The starting design is a helical minibinder of 76 residues, set against an Rrf2 family transcriptional regulator from an Actinomycetota bacterium.

Target sequence: MRLTGRIVFAIRAAAELVGKQDYVPLDLIAEGQDMPRDYVRSAMSDLRRAGIVSTRRGRVGGYRLARPADEITLADIIRAVDGPLTVVQGERPDNLEYAGAAAGLEDVWLAVRRAERRILESVTLQHLSTGKLPKEVRG

Starting binder sequence: SRAEEVLRAYSQRLYEAETADEFIETFQALRDKLWNGEIPGLTPAEREFVLEQLFAFFDAVLMMGFDAWLAEKRRR

Structure prediction before any mutation:
Amino acid sequence: MRLTGRIVFAIRAAAELVGKQDYVPLDLIAEGQDMPRDYVRSAMSDLRRAGIVSTRRGRVGGYRLARPADEITLADIIRAVDGPLTVVQGERPDNLEYAGAAAGLEDVWLAVRRAERRILESVTLQHLSTGKLPKEVRG
Amino acid sequence: SRAEEVLRAYSQRLYEAETADEFIETFQALRDKLWNGEIPGLTPAEREFVLEQLFAFFDAVLMMGFDAWLAEKRRR
């Protein structure tokens, strides 16, 4: 799995909403993380469609988390902005079939992907905001 | 090739956007069609290629800022 700029921006944008009591305007999210405004807008659109954030229109509108921060994983955010196949149904890294002395490589790649998924499914926005990361990250 | 035809057509539709909202909404709609396999005549590898190219374009525009990109486009 590749951590693209848009994935990282979406995670950073969602992290700005942790602990907020009221809706946060788009510009404050973008300024808080020094991110391009249009990228934040695109991320919020995807996160809203996925049920991760809710929005309110108007002068006092903006965005806030639609679920508790300890229930939103990095995997949830990645699926919302990068598609359903990136985290849950990964492909082999090189899409090659292996034979002979290399026949075991497919099992190695599957194990790597399971480890990636395990980490991304275990880390929540709450973990990021407190810096107290789960065992799957610490080792 | 079919992949090149799709990429050209989708890039043109994105190029025609006049607001950031239109650009983003158009991109997301085209992306979703590709993700869902709704474009006939593309192999999985071709679909991945088209998506990769479209994301690269989308990312470049949004990093610059849509209004800045639009202004540069109109100077040409």

The binder's second helix lies along the target helix carrying R41, S42, S45, D46 and R49, and its W35 rests on target V81, D82 and G83. The third helix meets target R6, F9, P36, D38, Y39 and S42, while the fourth touches target D38. Every structure and binding outcome here is computed, and none is measured.

## Design 1

Do I to D at position 24 and D to Y at position 59 strengthen or weaken the complex? They are predicted to weaken it greatly. Binder I24 originally packs against target R41 and S42, while binder D59 makes a salt bridge to target R6 and a hydrogen bond to Y39. The variant has no reliable pose, so lost packing and crowding by tyrosine are only possible causes.

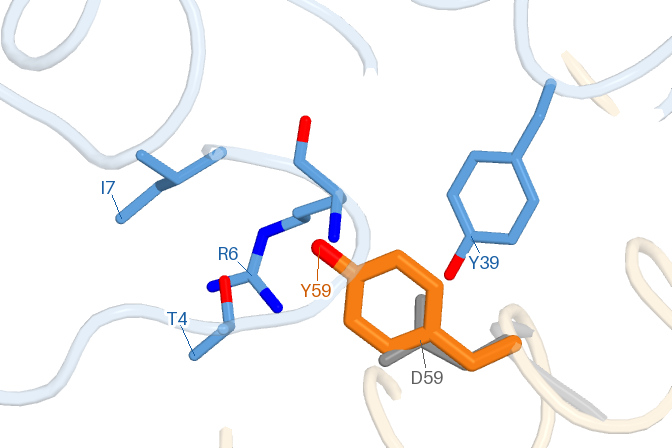
D to Y at position 59 is overlaid on the earlier pose, with the old side chain gray, the new one orange and target residues, including R6 and Y39, blue. Each close-up shows one of several predicted models, with close polar atoms joined by dashes; the text counts only contacts that most of the models share.

## Design 2

Does the binder bind better with W to E at position 35 and F to W at position 55? No, predicted binding is worse. Binder W35 covers target V81 to G83, whereas glutamate only grazes that region and brings negative charge toward target D82. Either ring at position 55 rests on target R6, so the loss of W35 seems the likelier cause.

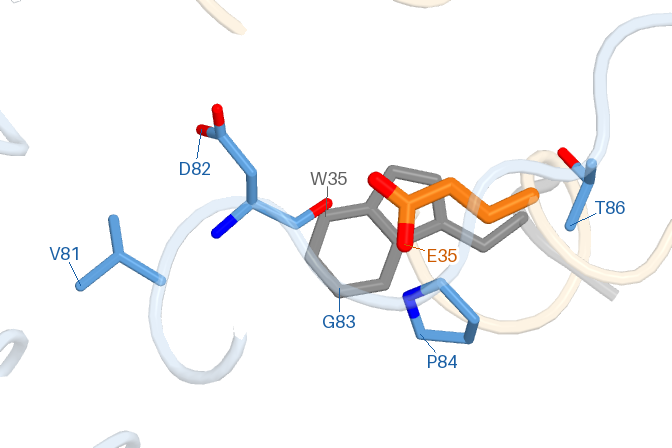
W to E at position 35 is shown beside target V81, D82, G83 and P84.

## Design 3

Do W to F at position 35 and L to Y at position 62 hurt or help binding? They hurt predicted binding badly. No dependable pose emerges. Phenylalanine may cover less of target V81 to G83, and tyrosine may be too large for leucine's place against target D38 and Y39.

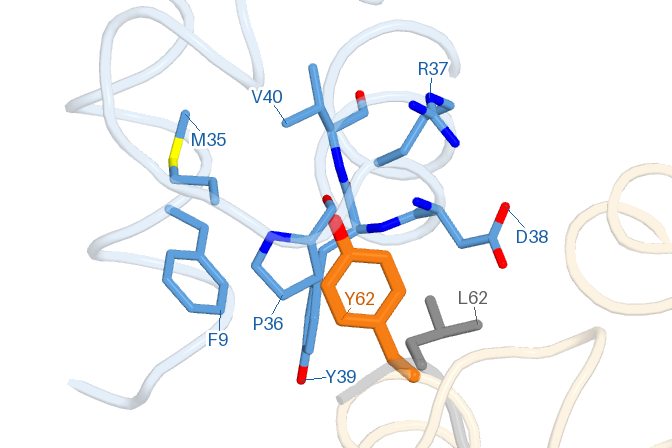
L to Y at position 62 is overlaid on the earlier pose near target P36, D38 and Y39.

## Design 4

Suppose K to L at position 33 and F to Q at position 58 are present. Is this a poorer binder? No, it is predicted to be a better one, and it becomes the current lead with both replacements.

On the third helix, binder Q58 hydrogen-bonds to target S42, where phenylalanine only packed. An amide plausibly suits that hydroxyl better, although position 33, with no consistent target contact before or after, may also contribute. Binder Q28 gains packing against target R49 and loses its bond to the S42 backbone, and binder D59 loses its salt bridge to target R6.

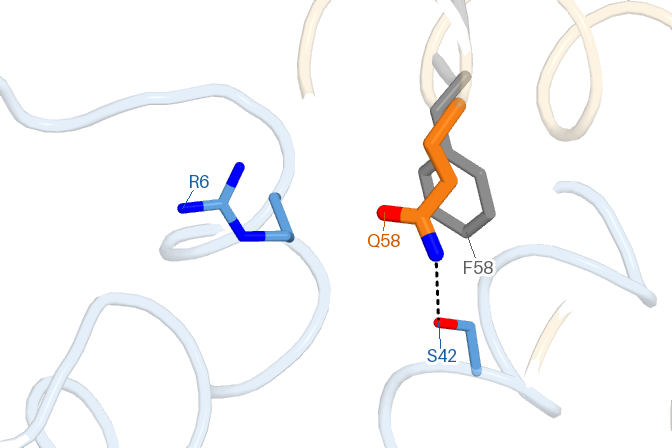
F to Q at position 58 is shown with target R6 and S42.

## Design 5

Do R to F at position 31 and F to K at position 55 hurt binding? Yes, predicted binding falls sharply. The variant cannot be placed reliably. Phenylalanine cannot reproduce binder R31's salt bridge to target D46, and lysine puts a positive charge where a ring lay against target R6. Either could be responsible.

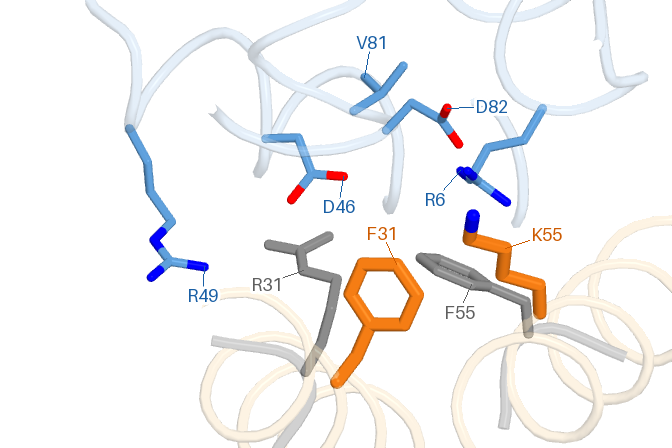
R to F at position 31 and F to K at position 55 are overlaid on the earlier pose near target R6, D46 and R49.

## Design 6

Do D to N at position 32 and F to L at position 55 strengthen or weaken the complex? They weaken the modelled complex. Binder D32 pairs with target R49, but neutral asparagine keeps no lasting contact. Leucine still meets target R6, which points toward the lost salt bridge, though losing the ring may matter too.

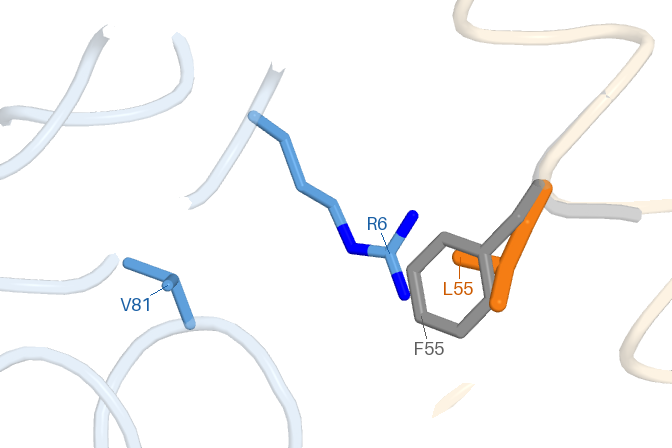
F to L at position 55 is shown with target R6 and V81.

## Design 7

Does the binder bind better with E to D at position 52 and F to T at position 66? No, it is expected to bind worse. Binder T66 keeps the backbone hydrogen bond to target D38 and adds one from its side chain, while position 52 has no regular target contact in either form. These contacts do not explain the decline.

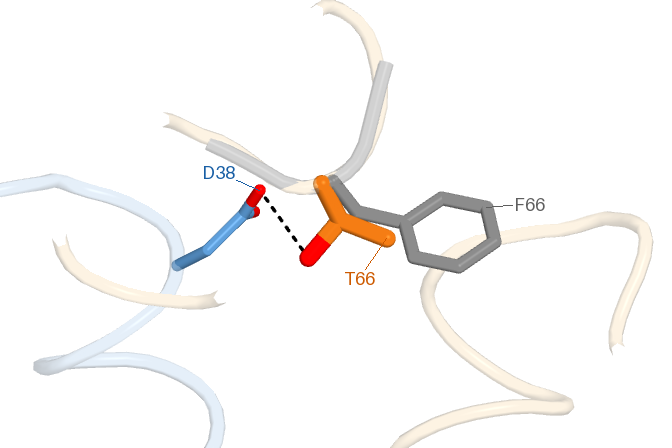
F to T at position 66 is shown beside target D38.

## Design 8

Would you say L to Y at position 62 and F to R at position 66 hurt or help? They are predicted to hurt binding severely. In the current lead, binder L62 sits against target D38 and Y39, and the backbone of binder F66 bonds to target D38. The variant finds no trustworthy pose, like the earlier design with Y62, which casts suspicion on tyrosine's bulk without isolating it.

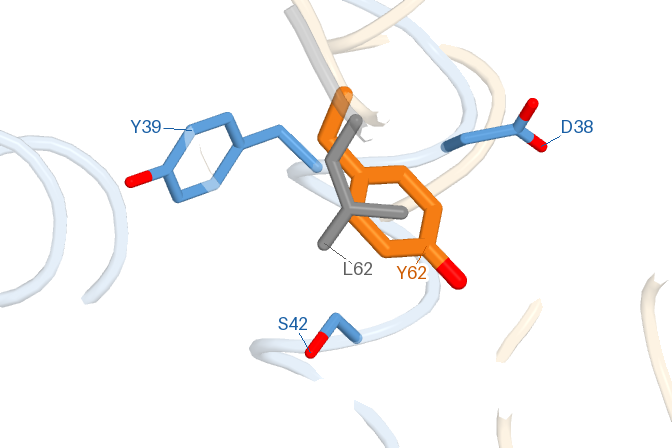
L to Y at position 62 is overlaid on the earlier pose near target D38, Y39 and S42.

## Design 9

Suppose the binder carries Q to R at position 28 and W to E at position 35. Is it poorer? Yes, far poorer in the prediction. Binder Q28's hydrogen bonds to target S45, D46 and R49 give way to an arginine lying against the like-charged R49. Binder E35 merely brushes target D82, where tryptophan covered V81 to P84. Repulsion and lost packing probably combine, and binder Q58 also loses its bond to target S42.

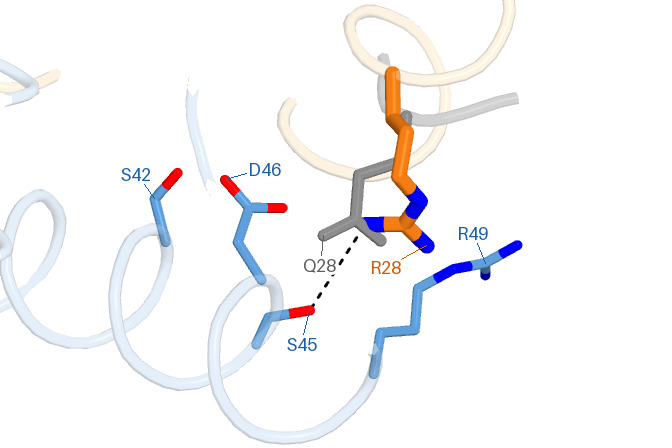
Q to R at position 28 is shown with target S42, S45, D46 and R49.

## Design 10

Do I to V at position 39 and F to Y at position 55 hurt binding? No, they help predicted binding, and both join the current lead. Binder Y55 keeps a ring against target R6 and adds a hydrogen bond to the target V81 backbone. The new hydroxyl is a plausible cause, since binder position 39 lies in a loop without sustained target contact, but the two effects are not separated.

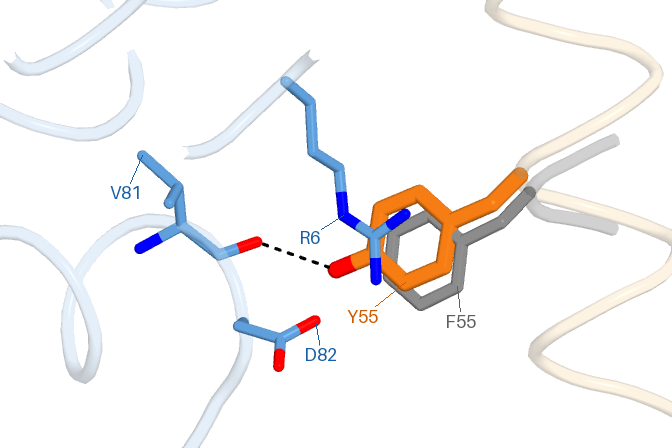
F to Y at position 55 is shown with target R6, V81 and D82.

## Design 11

Do D to S at position 32 and Q to E at position 58 strengthen or weaken the complex? They are computed to weaken it. Binder Q58 only skims target S42 in the current lead, whereas E58 bonds to it and forms a salt bridge with target R6. However, binder S32 gives up the salt bridge to target R49, a loss that may outweigh those gains.

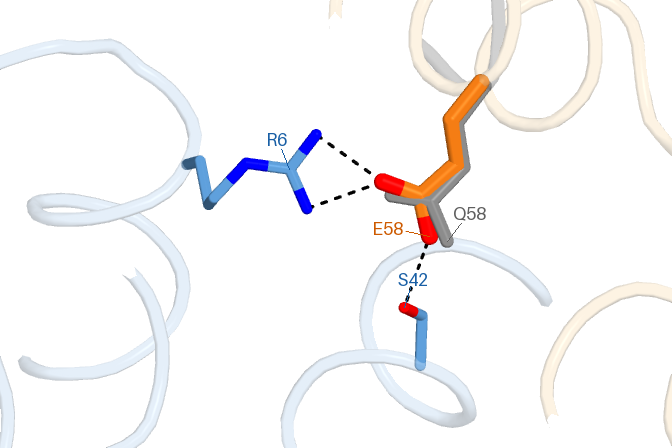
Q to E at position 58 is shown with target R6 and S42.

## Design 12

Does the binder bind better with A to L at position 20 and F to Y at position 27? Yes, predicted binding is better, and the current lead takes on both. On the second helix, binder A20 hardly reaches target D38 and R41, while the longer leucine packs against them. Binder Y27 gains only a glancing contact with target R6, so leucine's added surface seems the likelier benefit. Binder Y55 loses its bond to target V81, which appears dispensable here.

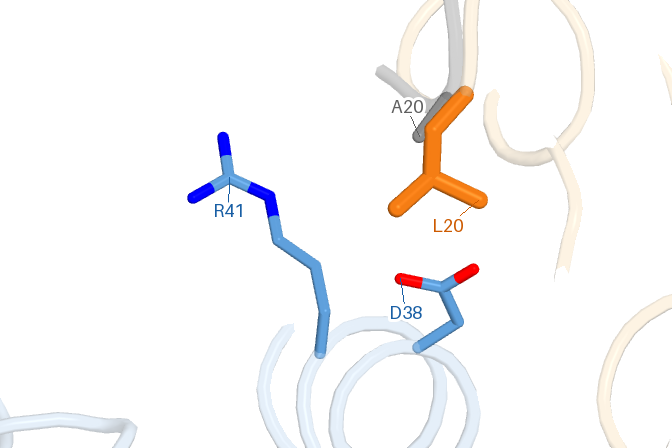
A to L at position 20 is shown with target D38 and R41.

## Design 13

Do E to K at position 52 and G to A at position 65 hurt or help? They greatly hurt modelled binding. No convincing pose results, and the earlier contacts say little: binder E52 has no stable target partner, and binder G65 just grazes target D38. The loop may need glycine's backbone freedom, or the charge reversal may be costly.

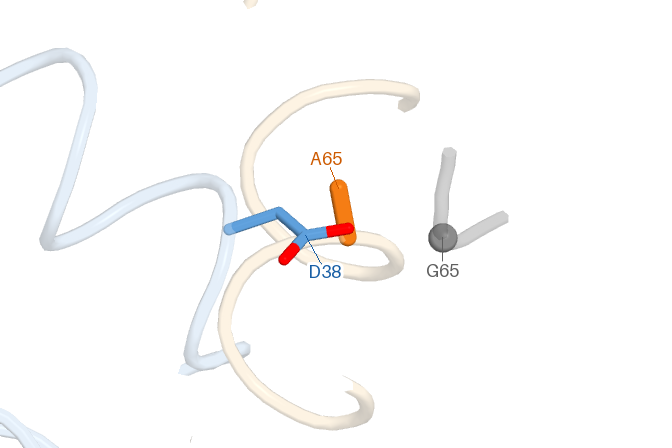
G to A at position 65 is overlaid on the earlier pose beside target D38.

## Design 14

Suppose Q to K at position 28 and W to R at position 35 are introduced. Does the binder become poorer? Yes, it is predicted to be much poorer. Binder K28 and R35 form salt bridges with target D46 and D82 respectively, but the pose shifts and binder R31 loses its own bridge to D46. The lysine also sits near positive target R6 and R49. The new pairs apparently cannot make up for this disruption and the loss of tryptophan's packing.

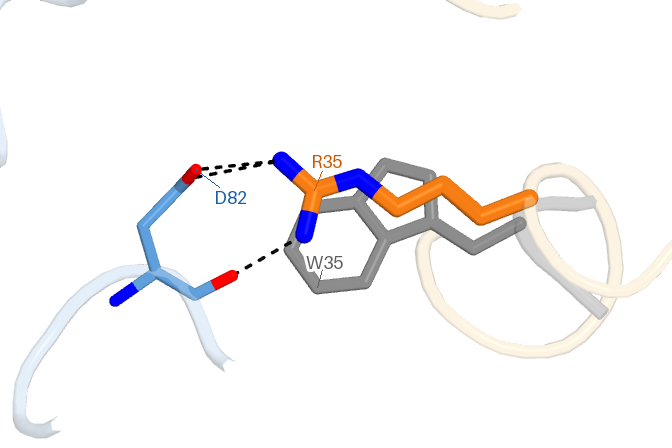
W to R at position 35 is shown beside target D82, with the old binder overlaid on the new pose.

## Design 15

Do Q to Y at position 28 and W to R at position 35 hurt binding? Yes, expected binding suffers greatly. Binder Y28 bonds to target S42 and D46, though not to S45 as glutamine did, and binder R35 bonds to the target backbone at V81 and D82. These contacts do not readily explain so large a drop. Tryptophan's broad face may be missed, as may binder I24's packing against target R41.

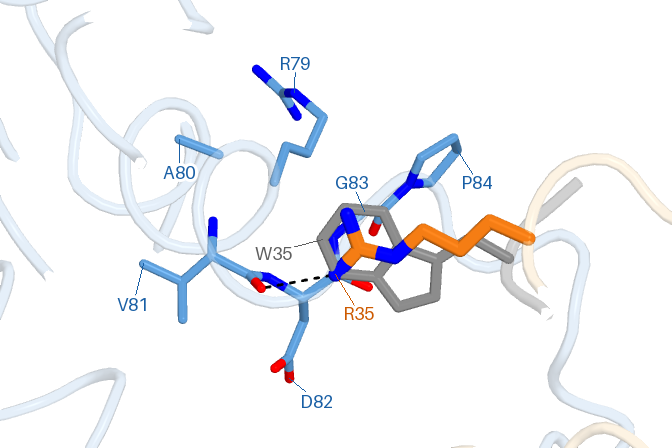
W to R at position 35 is shown with target R79 through P84.

## Design 16

Do R to W at position 31 and D to N at position 32 strengthen or weaken the complex? They weaken the predicted complex drastically. The variant has no credible pose. Together they remove the binder charges that pair with target D46 and R49, suggesting that these neighbouring salt bridges help anchor the second helix.

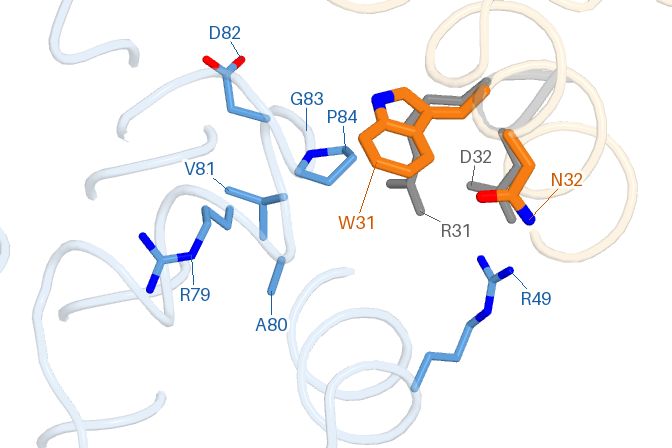
R to W at position 31 and D to N at position 32 are overlaid on the earlier pose near target R49 and R79 through P84.

## Design 17

Does the binder bind better with Q to R at position 28 and W to H at position 35? No, computed binding is worse. Binder R28 keeps a bond to target S45, but loses the one to D46 and lies against positive R49. Binder H35 bonds to and rests on target D82 alone, where tryptophan spanned V81 to P84. Repulsion and the smaller ring may both contribute.

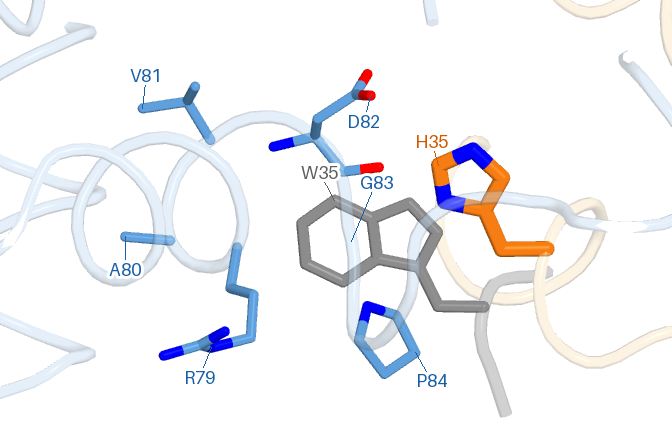
W to H at position 35 is shown with target R79 through P84.

## What this target wants

Design 12 is the best overall, with predicted binding far better than the start and a confidently modelled interface. Its new residues are L20, Y27, L33, V39, Y55 and Q58.

Final binder sequence: SRAEEVLRAYSQRLYEAETLDEFIETYQALRDLLWNGEVPGLTPAEREFVLEQLYAFQDAVLMMGFDAWLAEKRRR

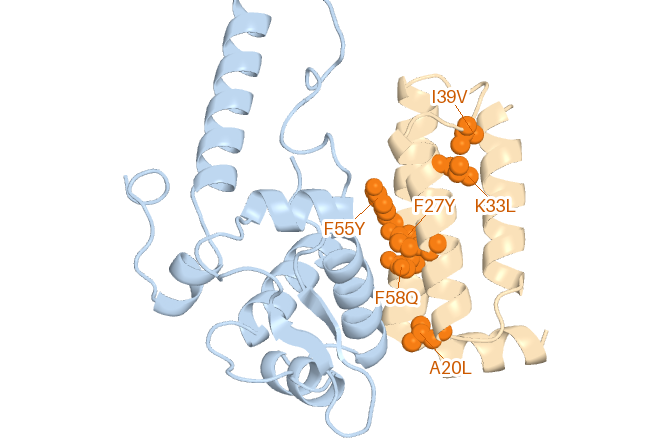
The final complex is shown with the target pale blue, the binder pale orange and the side chains that differ from the start as orange spheres.

Because replacements come in pairs, preferences at single positions remain inferences. On the binder's second helix, the predictions favor aliphatic L20 and I24 with acidic D21 around target R41, and a neutral amide at position 28 for target S45 and D46. They also favor positive R31 and negative D32 opposite target D46 and R49, and tryptophan at position 35 across target V81 to P84.

On the third helix, they favor tyrosine at position 55 against target R6, glutamine at 58 for target S42, and leucine at 62 against target D38 and Y39. Binder D59, M63 and F66 complete this part of the interface, though M63 is never varied.

The predictions disfavor designs that put positive or bulky residues at position 28, remove the charges at 31 or 32, replace W35, enlarge L62, or alter G65 or F66. An added hydrogen bond or salt bridge is no assurance of better predicted binding, especially when existing packing or charge pairs are given up.